Mutating a nanobody against a DUF4189 protein

The target was a DUF4189 domain-containing protein from Notoacmeibacter sp., and the binder was a nanobody.

Target sequence: MKTGLLKSAFVCCMLATGLAGITPAFAQDYYGAIAYSPERGAWGWAKDYQSQDEAEDRAMEECEQRSDGTECRVATWFRNGCGSLASGPNGWGADWGNSDWEAATKAMERCSEHSKDCKVKEKICVQQ

Starting nanobody: QVQLVESGGGLVQAGGSLRLSCTASGYISNTIINAWYRQAPGKERELVAAILTEDFTYYADSVKGRFTISRDNTKNTVSLQMDSLKPEDTAVYYCNAIATNASDFIIYRFWGQGTQVTVSS

Predicted structure:
């Protein structure tokens, strides 16, 4: 038994030690990502991962499945927040923020710099 | 050359209602966001409500449940329905639009001149 190991992954496994205190709940970072294939108009997303790399890898995997392997790229990643993807006929945009509103409006602005008729395609927030 | 023009402000008793309207004086080709801001004397201008789509709106906490933003794209009109008004809602209300020009895709931000809302106790 690992004594004194207090990592976010071991929230429930505090065995009785020589310490008399209550261990506070750990604030855990949650990561998400959105990946996008402009060529296919396909996207994937991930949320509530413990690292950026895991979230990006999962979002890329989802995007690749939906695009039949046509080039996917990480469009945005976020920690303890929200991401959004917008696209139109001639371009796309993605961004993140502390709320779905902030992420979506910034994604729409980025898309609208390249295309008319941009629409929000995805909004994803990690758990808080 | 496009200007936003607000209307519908005025004096109202606490608990009453007003409906603000905002209309563009010219053509705006690709509106992204419409918003209402307000500024009370001695305070910073604050975002009150905004609309990205009919199903995606924002409201400041101080107005949630009392104010409703809506947009009529056929009339190029944005409205703010204000119910259960309080003296703290007294301010100049400004219409705002964020849009692009289809020819150059530059983000333009348009502001109205403001309309006074006064809520008496």

With each chain numbered sequentially, the target's site ran along a helix from Trp101 to His114, through a loop from Ser115 to Cys118, and into a strand bearing Lys119, Val120 and Lys123. Every structure and outcome here was computed by a prediction model, not measured. Each candidate mutated the nanobody's best version so far, called the baseline.

The binder with Ile51→Val/Leu52→Phe/Phe56→Lys was predicted to underperform the baseline badly. In CDR2, Leu52 had rested on the target's Trp101 and Met108, and Phe56 on its Asp100, Trp101, Ala104 and Lys123. The model could not place the variant reliably, but a lysine near Lys123 may have been unwelcome.

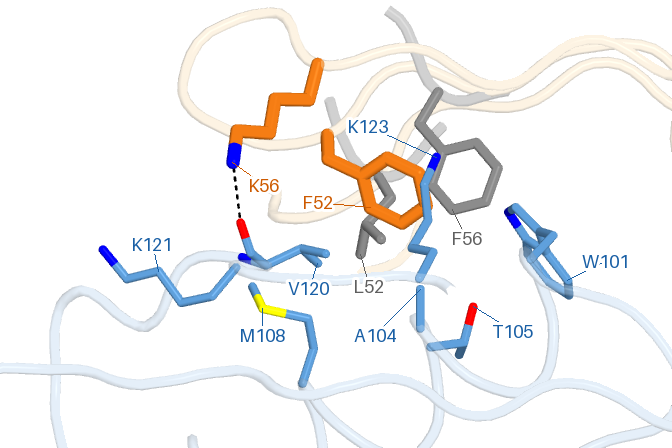
Leu52→Phe/Phe56→Lys near the target's Trp101, Met108 and Lys123, with old side chains gray, new ones orange and target residues blue. Throughout, dashed lines are the polar contacts of just the one model drawn; the text counts only contacts that most of the models share.

Phe56→Val/Thr57→Val had lower predicted affinity than the baseline. Val56 gave up the ring's contacts and touched only the target's Val120, while position 57 lost its faint brush with Trp101. Valine was probably too short to cover this patch.

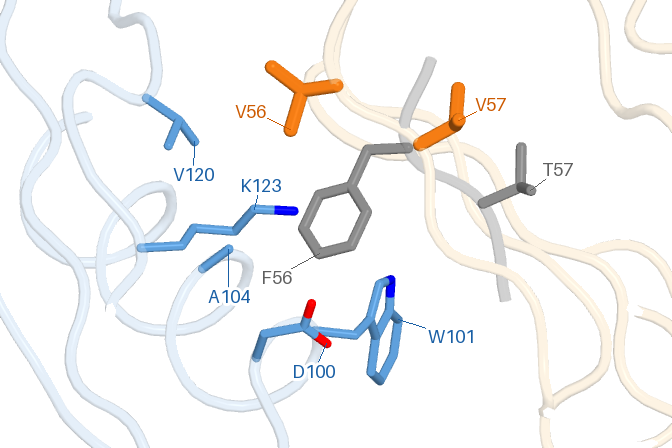
Phe56→Val/Thr57→Val beside the target's Trp101, Val120 and Lys123.

Checked in silico, Asn30→Gln/Glu54→Asp looked like an upgrade and became the baseline. In CDR1, Asn30 had only grazed the target, whereas the longer Gln30 leaned on its Lys116 and hydrogen-bonded to the Asp117 backbone. Asp54 just reached the target's Val120, where glutamate had made no lasting contact.

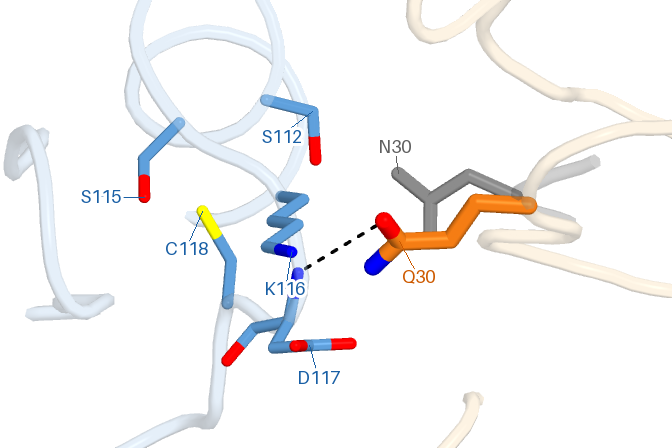
Asn30→Gln beside the target's Lys116 and Asp117.

With Leu52→Phe/Phe105→Ser, the model suggested, the binder might well bind far less avidly. Phe52 kept the target's Met108 but traded Trp101 for Ala104 and Val120, and the binder's Phe56 also left Trp101. In CDR3, Phe105 had covered the target from Glu113 to Lys116, a surface the small serine largely abandoned.

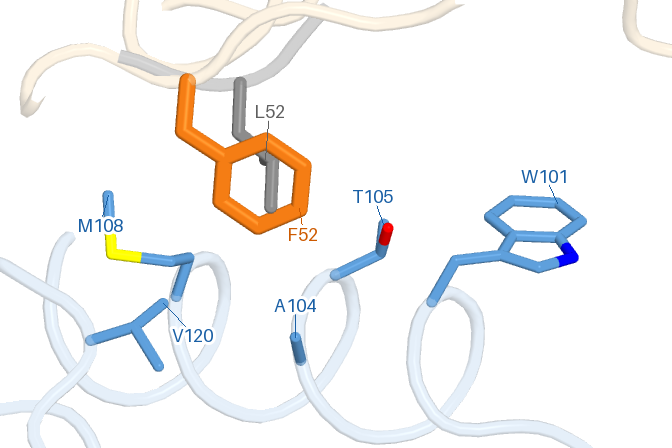
Leu52→Phe among the target's Trp101, Ala104, Met108 and Val120.

For Ile33→Leu/Phe56→Leu/Tyr58→His, the model expected binding to rise, and all three were kept. Leu33 added the target's Trp101 to its contact with Thr105, and His58 stayed on Trp101. Leu56 spanned Trp101, Val120 and Lys123, apparently with the reach that valine lacked. The binder's Asp54 also met the target's Lys119, although Gln30 lost its hydrogen bond.

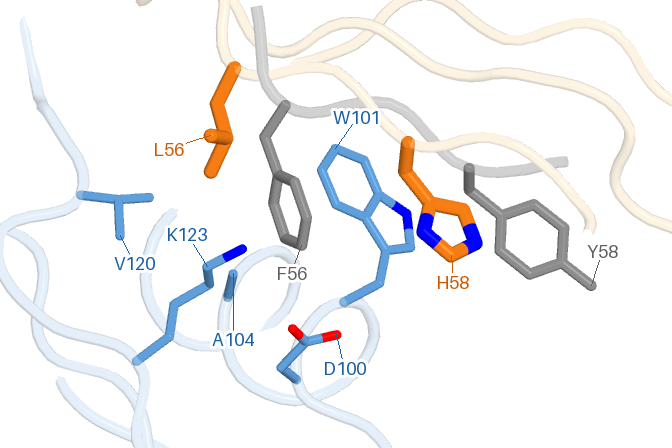
Phe56→Leu/Tyr58→His around the target's Trp101, Val120 and Lys123.

Against the baseline, Ala50→Ser/Leu52→Trp/Asp54→Glu likely lost heavily on predicted binding. Ala50 and Leu52 had both touched the target's Trp101, and Asp54 had been hydrogen-bonding to its Val120 backbone. No dependable pose emerged, so crowding by the bulky tryptophan remained only a guess.

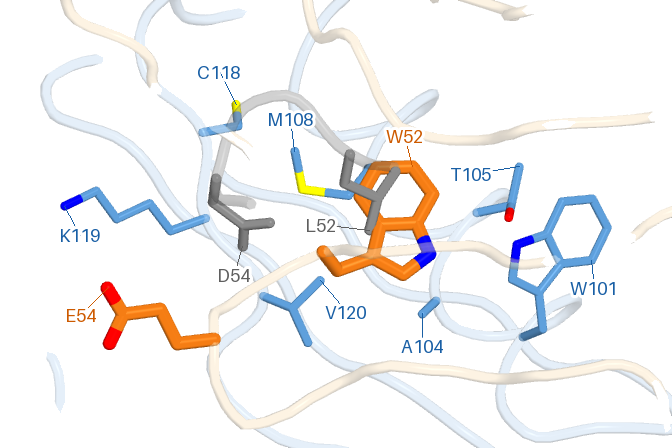
Leu52→Trp/Asp54→Glu near the target's Trp101, Met108 and Val120.

The binder with Gln30→Asn/Thr31→Ile/Leu56→Arg/His58→Asn was predicted to fall far short of the baseline. Its position on the target was uncertain too. The mutations replaced two partners of the target's Trp101, Leu56 and His58, and again put a positive charge near its Lys123.

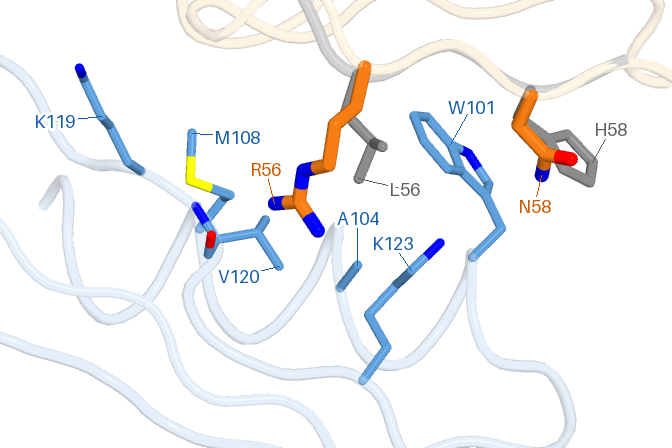
Leu56→Arg/His58→Asn, laid onto the earlier design's pose, near the target's Trp101 and Lys123.

Ser29→Tyr/Ile32→Val/Ala102→Ser had higher predicted affinity and became the baseline. Unlike serine, Tyr29 reached the target's Lys116, whose long hydrocarbon stem can support a ring. Val32 kept the target's Met108 and Ser112 and added Glu109. The binder's Thr53 settled against Met108, while position 102 stayed clear of the interface.

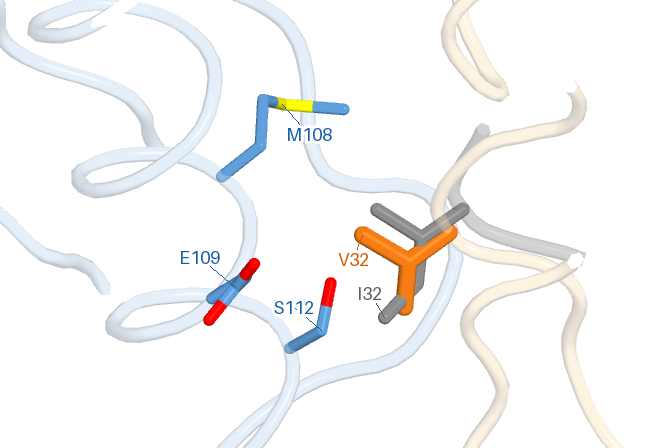
Ile32→Val facing the target's Met108, Glu109 and Ser112.

Checked in silico, Gln30→Asn/Thr53→Ser/Ile98→Lys/Arg109→Glu looked like an improvement and was carried forward. The salt bridge to the target's Glu109 passed from the binder's Arg109 to Lys98 in CDR3, where isoleucine had offered only nonpolar contact. The binder's new glutamate made no lasting contact. Asn30 held the target's Lys116 and Asp117 backbone as glutamine had, and Ser53 eased off Met108 while Asp54 moved onto it.

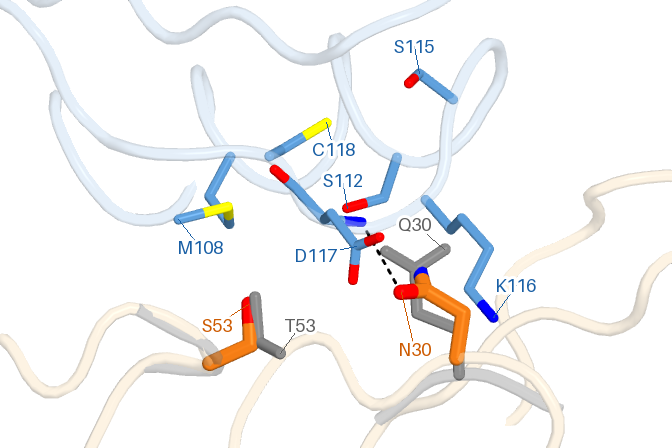
Gln30→Asn/Thr53→Ser near the target's Met108, Lys116 and Asp117.

With Leu52→Val/Ile107→Glu, the binder might well bind much less avidly, according to the model. The shorter Val52 lost the target's Trp101 and only skimmed Met108, and Asp54 lost its contacts too. In CDR3, Ile107 had lain across the target's Glu109 and Glu113. Its replacement brought a negative charge close to that Glu109, probably causing repulsion.

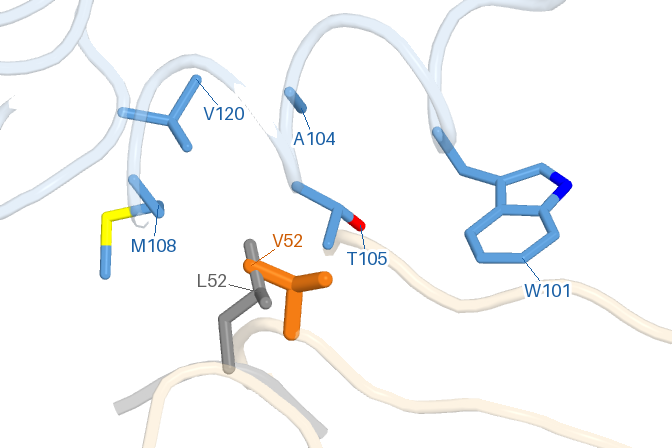
Leu52→Val near the target's Trp101, Thr105 and Met108.

For Tyr29→Leu/Asp54→Leu/Thr100→His, the model expected binding to fall sharply. Leu29 let go of the target's Lys116, though His100 picked it up alongside Ser112. Leu54 lost Met108, Lys119 and the Val120 backbone. Leucine resembles aspartate in shape, but its side chain cannot hydrogen-bond, which may have mattered.

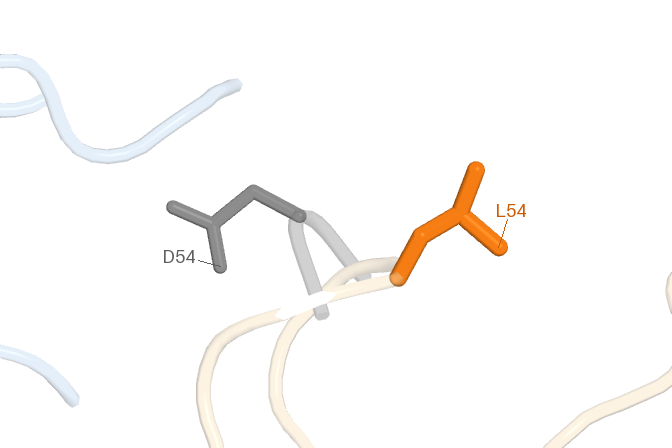
Asp54→Leu, with the old binder laid onto the new pose and no target residue close enough to draw.

Against the baseline, Asn30→Asp/Leu56→Asn/His58→Phe was a likely loser on predicted binding, by a wide margin. Asp30 swapped its hydrogen bond for a salt bridge to the target's Lys116, and Phe58 spread from Trp101 onto Asp100, Ala104 and Lys123. However, polar Asn56 and the unchanged Leu52 both left Trp101, and Tyr29 left Lys116. Those losses seemed to outweigh the gains.

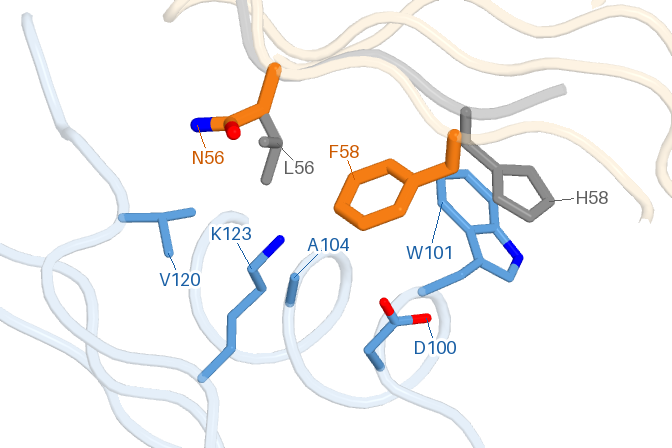
Leu56→Asn/His58→Phe around the target's Trp101, Ala104 and Lys123.

The binder with Leu52→Met/Ser53→Phe/Ile107→Val was predicted to trail the baseline by far. Met52 kept leucine's partners and added the target's Ala104, Thr105 and Val120, while Phe53 reached Asp117. But Val107 lost the target's Glu113, and the binder's Phe105 slipped off His114 and Ser115. Extra contact in CDR2 apparently did not compensate for a looser CDR3.

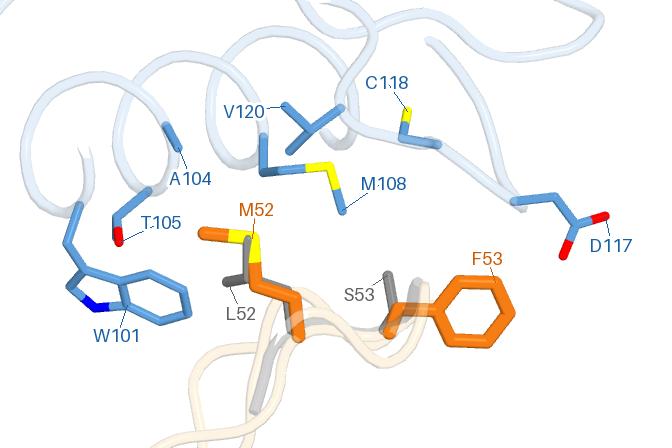
Leu52→Met/Ser53→Phe near the target's Trp101, Met108 and Asp117.

Leu52→Phe/Leu56→Arg had much lower predicted affinity. Both leucines had pressed on the target's Trp101, and without them the model found no convincing pose. There were thus no new contacts to show whether bulk at 52 or charge at 56 mattered more.

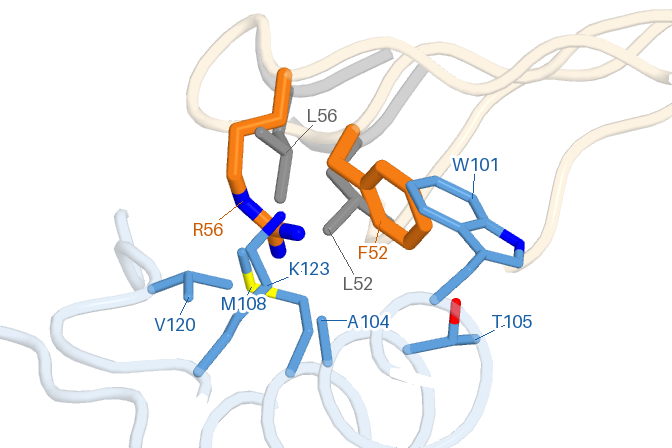
Leu52→Phe/Leu56→Arg, laid onto the earlier design's pose, near the target's Trp101, Met108 and Lys123.

Checked in silico, Val32→Ile/Leu56→Asp/Ile107→Glu looked like a downgrade. Ile32 added contact with the target's Ser112, and Asp56 formed a salt bridge with Lys123 but gave up Trp101 and Val120. Glu107 again sat near the target's like-charged Glu109, so the bridge probably came at too high a price.

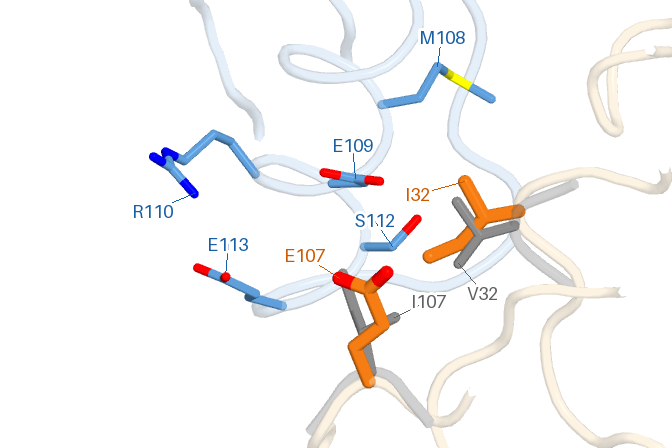
Val32→Ile/Ile107→Glu facing the target's Glu109, Ser112 and Glu113.

With Leu52→Phe/Asp54→Met/Thr57→Tyr, the modelled binder might well bind far less avidly. Phe52 touched the target's Trp101, Ala104 and Thr105 but lost Met108. Met54 retained none of aspartate's contacts, including the hydrogen bond, and Tyr57 found no stable partner.

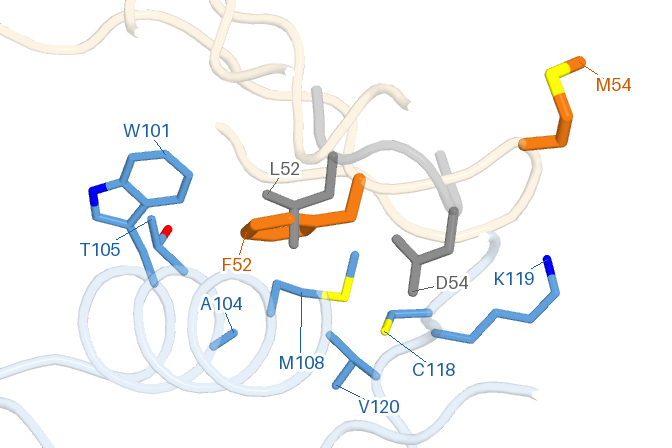
Leu52→Phe/Asp54→Met near the target's Trp101, Met108 and Val120.

The best design overall was the ninth candidate, which carried all four accepted sets of mutations. It had a confidently modelled interface and was predicted to bind far better than the starting nanobody.

Final nanobody: QVQLVESGGGLVQAGGSLRLSCTASGYIYNTVLNAWYRQAPGKERELVAAILSDDLTHYADSVKGRFTISRDNTKNTVSLQMDSLKPEDTAVYYCNAKATNSSDFIIYEFWGQGTQVTVSS

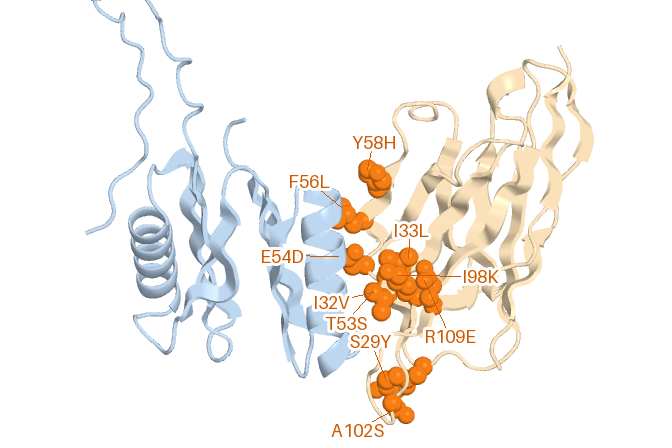
The whole final complex, with the target pale blue, the binder pale orange and side chains that differ from the start as orange spheres.

No mutation was tested alone, so the lessons are inferences. The predictions favored covering the target's Trp101, Met108 and Val120 with medium-sized nonpolar side chains, chiefly the binder's Leu52 and Leu56, supported by Val32, Ala50 and His58. Every candidate that replaced Leu52 fell far behind, and valine, asparagine or a charge at 56 appeared only in weaker designs.

Around that core, the predictions favored the binder's Asp54 at the target's Val120 backbone, an amide side chain at 30 for the Asp117 backbone, and Tyr29 against Lys116. In CDR3, they favored a positive partner for the target's Glu109, here Lys98, with Thr100 on Ser112, Phe105 over Glu113 to Ser115, and Ile107 across both glutamates. They argued against an acid at the binder's position 107, nonpolar replacements for Asp54, and giving up contact with Trp101 to gain a salt bridge.